Q: How does a nanobody grip a site made mostly of strands, where lysines and an arginine lie among aromatic and aliphatic side chains? The target is a cupin, possibly a single domain of it.

Target: MEITIKQLDEKEFHKLGIKNWPIWEKEISKFSWNYENEEQCYFIEGDATVLAKGNIYKIKKGDFVIFPKGLSTRWVILEPVKKHYKM

Starting nanobody: EVKLVESGGGLVQPGGSLRLSCAASGGIPSDSDAGWYRQTPGKQRDLVADIDSDGSTAYGDSVKGRFTISRDNTKNTVYLQMNSLKPEDTAVYYCARWRISPGGQDDPDYDYWGQGTQVTVSS

Predicted complex (target, then binder):
């Protein structure tokens, strides 16, 4: 049960249909988030730091990230973030 | 007045150790969330270690196993023990304290940053 962070090539990006996924935006903030369901994300703008299970994850523009079902997280956003997401 | 004061930085050879301290004064609750960030010129501040109100810790991959964050709530002080230091650890280290308001608000009730302490790892 780990956060997955990877880079997609153009074929994978288009195959997943990410441009049709809803968008989430967040200003500078710190908050907790519990994932009741798996969430797939593609980061368009900004950097985010996510803490989970004793690890600090650095997420940046262009990252494709999978948050597994059941994960408890804390987020630290030090510059505005924009991402596509699919639950 | 609320202040965070870092100390313990300096010059050290590769493989060496340093212990950073961050003393908080004023109205910062002694059990607030705390973190150590580092920054090199031209880059964003990078969270390397975090300790929450119940003492649970988190580390970045590059420092896990080498750095240990701890706290002494009676002194309202947070520490970073840095072992097996590498040239890549050279940075200004900042401590930060924050608390998210009860009720699940998105923004912190408060956050504070120290002025930073330089750590240089070089032969």
């Amino acid at each position: 049960m780990e956060i997955t962070i990877k880079q997609l090539d153009e074929k994978e990006f288009h195959k997943l249909g990410i441009k049709n996924w809803p968008i989430w935006e967040k200003e500078i903030s710190k908050f907790s988030w519990n994932y009741e369901n798996e969430e797939q994300c593609y980061f368009i703008e900004g950097d985010a730091t996510v803490l989970a299970k004793g690890n600090i994850y650095k997420i940046k523009k262009g990252d494709f990230v999978i948050f597994p079902k059941g994960l408890s997280t804390r987020w630290v956003i030090l510059e505005p973030v924009k991402k596509h997401y699919k639950m | 007045e609320v202040k965070l004061v870092e100390s313990g930085g300096g010059l050290v050879q590769p493989g060496g150790s340093l212990r950073l301290s961050c003393a908080a004064s004023g109205g910062i609750p002694s059990d607030s969330d705390a973190g150590w960030y580092r920054q090199t010129p031209g880059k964003q501040r990078d969270l390397v270690a975090d300790i929450d109100s119940d003492g649970s810790t988190a580390y970045g991959d590059s420092v896990k196993g080498r750095f240990t964050i701890s706290r002494d709530n009676t002194k309202n002080t947070v520490y970073l023990q840095m072992n097996s230091l590498k040239p890549e650890d050279t940075a200004v280290y900042y401590c930060a304290r924050w608390r998210i308001s009860p009720g699940g608000q998105d923004d912190p009730d408060y956050d504070y940053w120290g002025q930073g302490t330089q750590v240089t790892v070089s032969s």

A: It has to accommodate both charge and nonpolar surface. At the start, binder aspartates pair with target Lys30, Lys58 and Arg74, while binder Leu47 covers target Thr49, Leu51 and Ile56. All structures and binding outcomes here are computed, not measured. Numbering runs sequentially along each chain, without an antibody scheme.

Q: Binder Gln105, in CDR3, only grazes target Lys30. What does Gln105Trp do?

A: Predicted affinity is lower, so the starting design remains the parent, the best so far. The tryptophan lies against target Lys30 and Phe31, but binder Ile100 loses Phe31 and binder Ala58 loses target Asn55. The new packing may cost more than it adds.

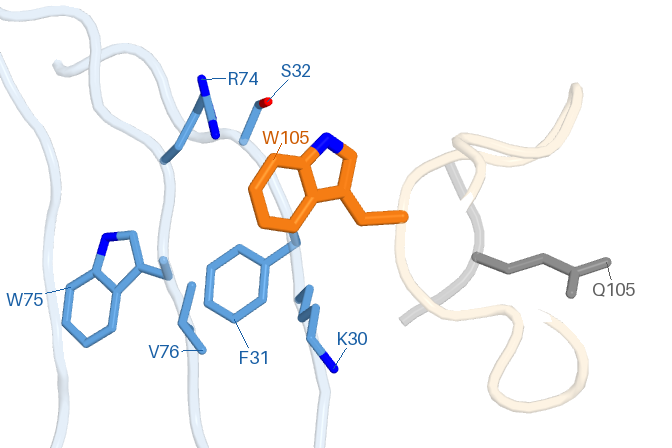
Gln105Trp, with the old side chain gray, the new one orange and target residues, including Lys30 and Phe31, blue. Each close-up shows one of several predicted models, with close polar atoms joined by dashes; the text follows the consensus of the predictions, so the two can differ.

Q: And Gly104Pro, at a CDR3 position with no stable contact?

A: This design ranks better and becomes the parent. Proline packs against target Phe31 and Trp33, and its backbone hydrogen-bonds to target Lys26. Binder Ser101 takes over from Asp106 in bonding to the backbone of target Lys30. The ring probably stiffens the loop while covering aromatic surface.

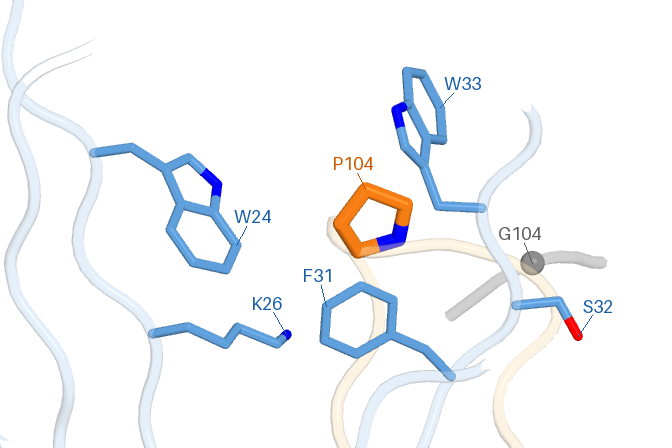
Gly104Pro beside target Lys26, Phe31 and Trp33.

Q: What about Gln105Lys + Asp107Ser? Both CDR3 residues just brush target Lys26.

A: Predicted binding is essentially unchanged, and the parent stays. Lys105 remains marginal and Ser107 has no lasting contact, so charge here seems to matter little.

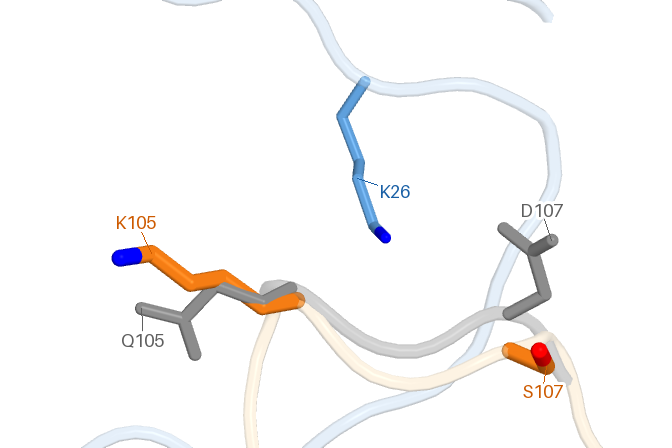
Gln105Lys + Asp107Ser with target Lys26.

Q: Ser101 in CDR3 pairs its backbone with those of target Lys30 and Ser32, and rests on Phe31. How does Ser101Trp fare?

A: It is predicted to bind far more weakly and is dropped. Trp101 holds no stable contact, and neighboring Ile100 loses target Lys30 and Phe31. The indole is probably too bulky for such a close approach of backbones.

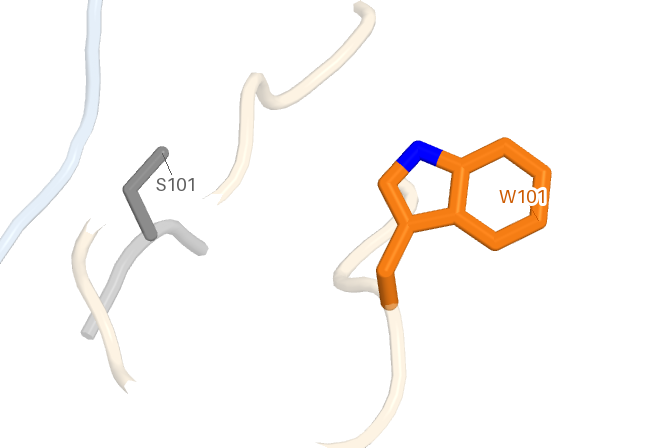
Ser101Trp, with no target residue near enough to draw.

Q: Ala58 in CDR2 sits against target Leu51, Gly54 and Ile56. What happens with Ala58Leu?

A: The predicted effect is strongly negative, so alanine stays. No reliable pose emerges, which leaves crowding by leucine as only a plausible explanation.

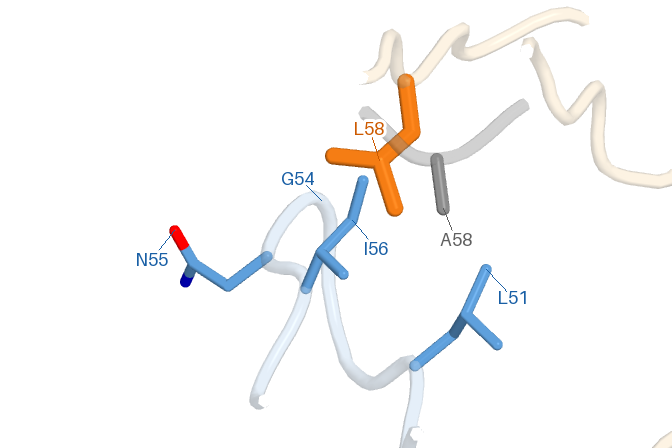
Ala58Leu with target Leu51, Gly54 and Ile56.

Q: And Pro108Ile, where CDR3 lightly touches target Ile28 and Ser29?

A: Predicted affinity is much lower, and proline is kept. Isoleucine contacts target Ser29 and Lys30, but the backbone bonds from binder Ser101 to target Lys30 and from binder Pro104 to target Lys26 disappear. Pro108 may shape the loop for its neighbors.

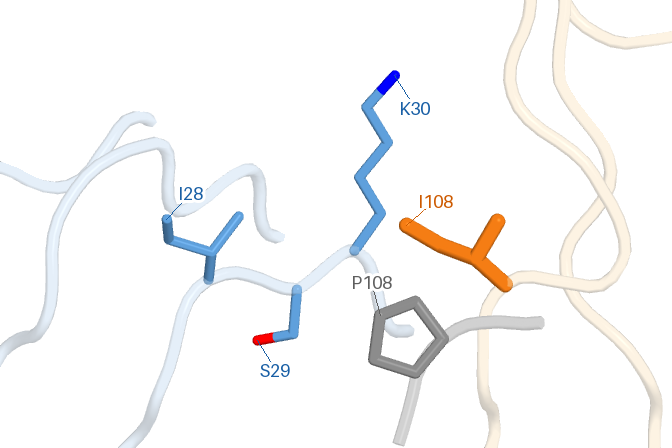
Pro108Ile near target Ile28, Ser29 and Lys30.

Q: In CDR3, Trp98 covers target Ile28, Ser29, Lys30 and Leu78, while Pro102 skims target Ser32. What of Trp98Gln + Pro102Thr?

A: The design ranks far worse and is discarded. Gln98 scarcely reaches target Lys30, Thr102 has no steady partner, and the pose shifts. Lost aromatic packing or a looser loop could be responsible; the pair cannot distinguish them.

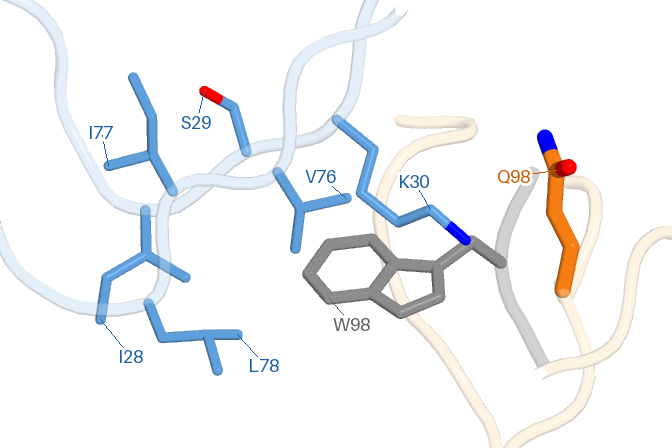
Trp98Gln with target Ile28, Ser29, Lys30 and Leu78.

Q: What does Ala58Ser do at the CDR2 contact with target Leu51, Gly54 and Ile56?

A: Predicted binding is greatly reduced, so the parent stands. Serine touches the same residues, but binder Gln44 loses its hydrogen bond to target Glu79, and binder Ile100 leaves target Lys30 and Phe31. A hydroxyl may be costly to bury on this nonpolar patch.

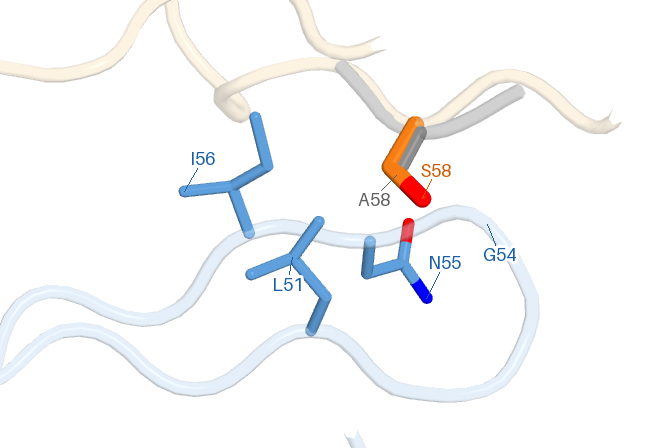
Ala58Ser with target Leu51, Gly54 and Ile56.

Q: Gly103 in CDR3 makes glancing contact with target Phe31 and Ser32. How about Gly103Phe?

A: It ranks worse and is not kept. The ring finds no stable partner, and binder Ile100 comes off target Lys30, Phe31 and Arg74. A large residue probably distorts this part of the loop.

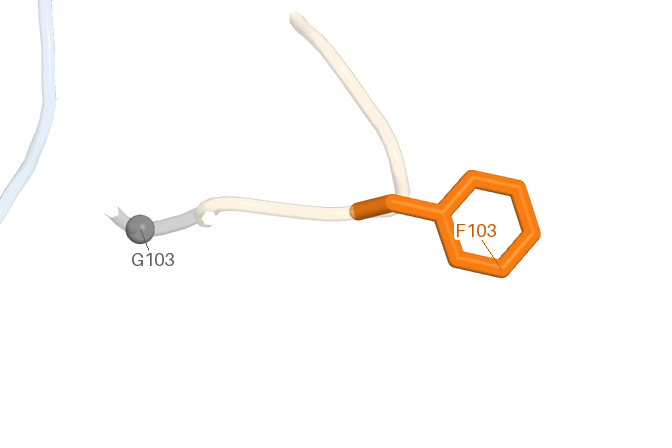
Gly103Phe, with no target residue close enough to show.

Q: Ser56 in CDR2 grazes target Arg74, and binder Ser101 lies along target Lys30, Phe31 and Ser32. What comes of Ser56Asp + Ser101Ala?

A: Predicted affinity is higher, and both changes enter the parent. Ala101 keeps the backbone bonds and packing, while Asp56 makes no stable contact, so the contacts do not explain the gain. Alanine may suit target Phe31, or aspartate may favor the positive surface from a distance; neither is isolated.

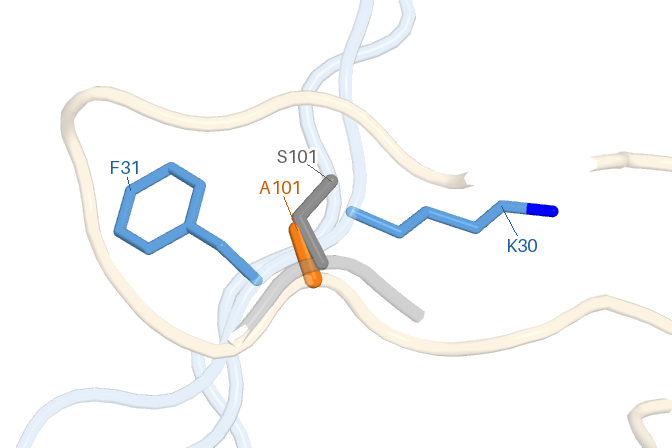
Ser101Ala beside target Lys30 and Phe31.

Q: And Asp52Ser + Trp98Thr? Asp52 in CDR2 hardly reaches target Arg74, and binder Trp98 now rests on target Lys30.

A: The predicted effect is large and negative, so neither is adopted. Ser52 stays peripheral and Thr98 hydrogen-bonds to target Lys30. However, binder Leu47 loses its backbone bond to target Lys58, and binder Ile100 loses target Phe31 and Arg74, suggesting a wider loosening.

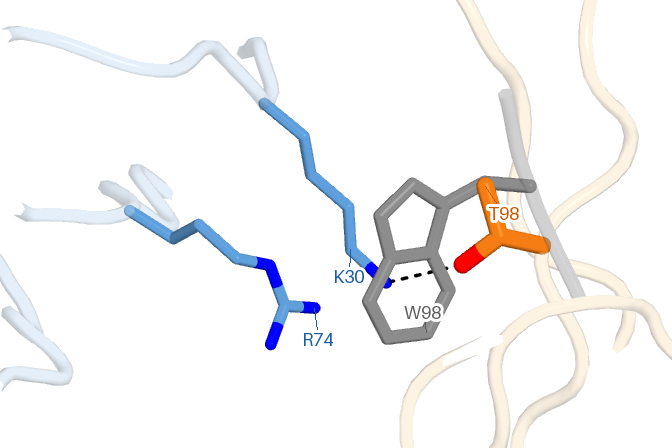
Trp98Thr with target Lys30 and Arg74.

Q: What about Gly103Ser, where CDR3 skims target Phe31 and Ser32?

A: It ranks about level with the parent, which is retained. Serine makes the same faint contacts, so the position apparently accepts a small side chain more readily than phenylalanine.

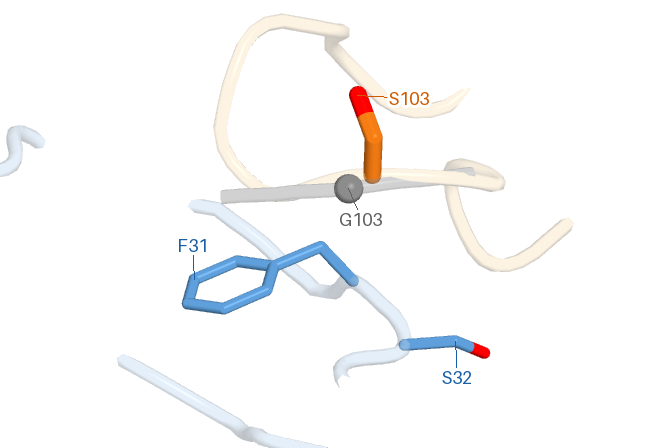
Gly103Ser near target Phe31 and Ser32.

Q: In CDR3, Gln105 now brushes target Trp24 and Lys26, and the Asp106 backbone bonds to that lysine. What does Gln105Trp + Asp106Glu give?

A: Predicted affinity hardly moves, and the parent stays. Glu106 keeps the bond, as a backbone interaction allows. Trp105 packs against target Trp24, to which the backbone of binder Pro104 also gains a hydrogen bond, without evident benefit.

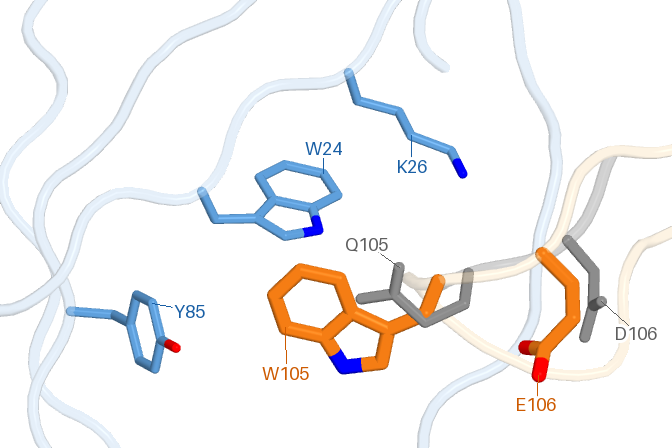
Gln105Trp + Asp106Glu with target Trp24, Lys26 and Tyr85.

Q: And Ile28Val + Gln105Trp? Binder Ile28, in CDR1, has no stable contact, and Gln105 still grazes target Trp24 and Lys26.

A: Predicted binding is about unchanged, so neither carries forward. Val28 stays out of contact, while Trp105 meets target Trp24 and Trp33. Tryptophan here adds packing in every design containing it, yet none ranks better, perhaps because accommodating it has a cost.

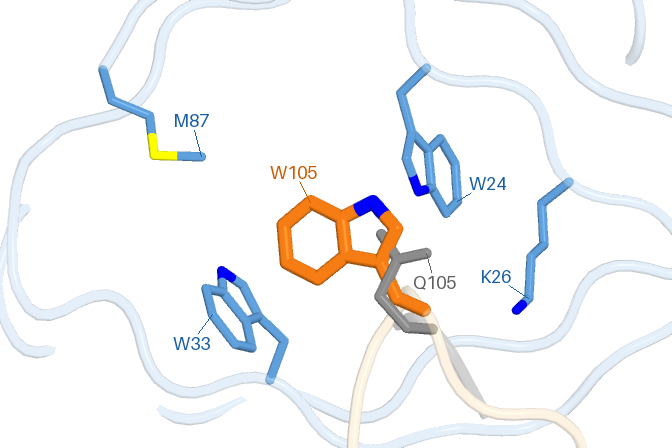
Gln105Trp with target Trp24, Lys26 and Trp33.

Q: Binder Ala58 contacts target Leu51, Gly54 and Ile56. Binder Pro104 covers target Trp24, Phe31 and Trp33 and bonds to Lys26. What follows from Ala58Glu + Pro104Leu?

A: This design is predicted to bind much more weakly and is set aside. It has no dependable pose. Burying a charge at 58 and removing the ring at 104 could each contribute.

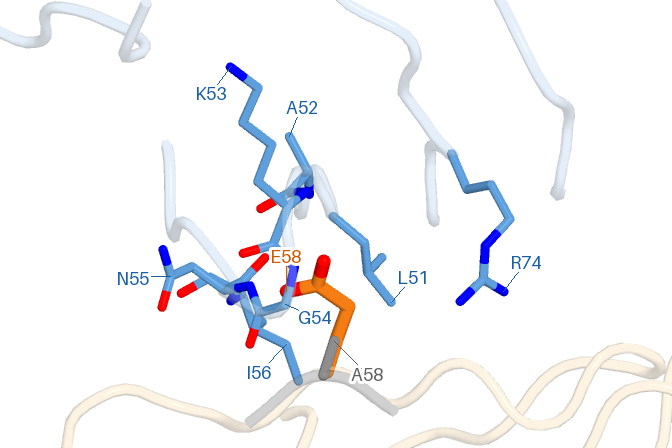
Ala58Glu laid onto the parent's pose, with target Leu51, Gly54 and Ile56.

Q: What does Asp52Ser do alone, given that CDR2 residue's faint contact with target Arg74?

A: The predicted effect is roughly neutral, and the parent is kept. Serine touches the arginine just as lightly. This points to Trp98Thr as the main cause of the earlier pair's loss.

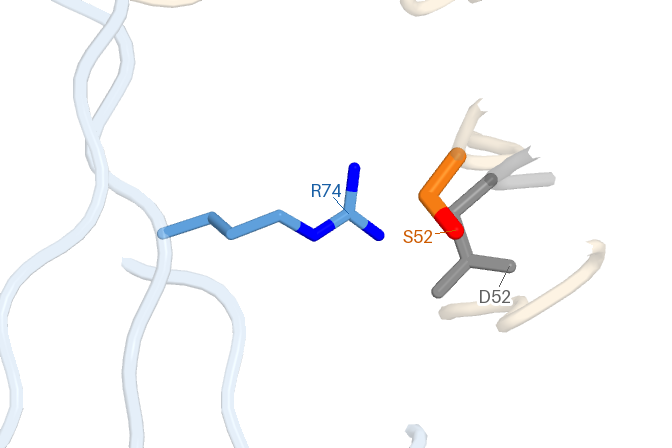
Asp52Ser near target Arg74.

Q: And Ala101Ser + Pro104Gly? In CDR3, Ala101 lies along target Lys30 to Ser32, and Pro104 contacts target Trp24, Lys26, Phe31 and Trp33.

A: Predicted binding is reduced, so the parent stays. Ser101 loses steady contact, and Gly104 forms a backbone bond to target Ser32 but gives up the aromatic packing. Since Ser101 holds its contacts alongside Pro104 in the earlier parent, the proline probably helps position this stretch.

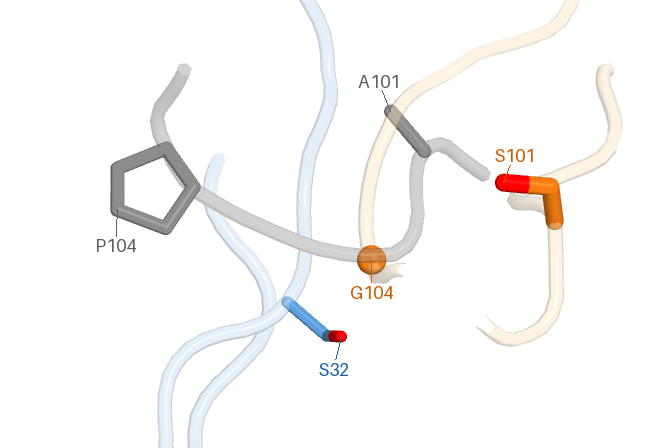
Ala101Ser + Pro104Gly with target Ser32.

Q: Which design is best overall?

A: The one carrying Ser56Asp + Ser101Ala + Gly104Pro. It ranks far better than the start, and its interface is predicted with confidence.

Final nanobody: EVKLVESGGGLVQPGGSLRLSCAASGGIPSDSDAGWYRQTPGKQRDLVADIDSDGDTAYGDSVKGRFTISRDNTKNTVYLQMNSLKPEDTAVYYCARWRIAPGPQDDPDYDYWGQGTQVTVSS

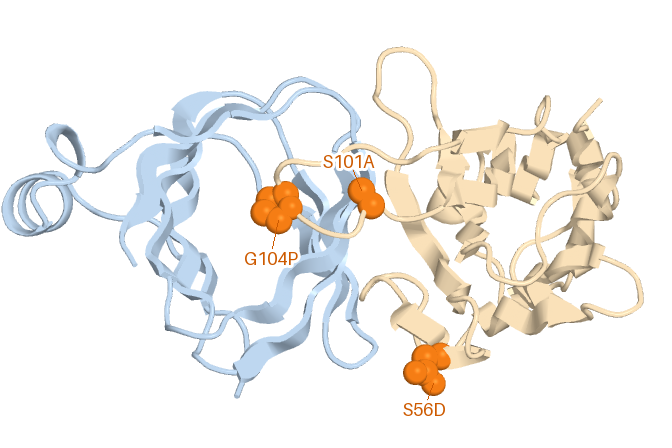
The final complex, with the target pale blue, the binder pale orange and side chains that differ from the start as orange spheres.

Q: What does this target want from a binder?

A: The predictions favor a CDR3 that pairs its backbone with target Lys30 and Ser32 through a small residue at 101, and sets Pro104 against target Trp24, Phe31 and Trp33. Binder Trp98, Ile100 and Pro108 supply packing around target Lys30. On the patch at target Leu51 and Ile56, they favor small, nonpolar Ala58 alongside framework Leu47.

Binder aspartates meet the target's positive charges: Asp33 and Asp50 pair with Arg74, Asp46 with Lys58, and Asp111 with Lys30. The predictions disfavor bulk at binder positions 101 and 103, larger or polar residues at 58, and replacing Trp98 or Pro108. Extra contacts at 105 bring no predicted gain.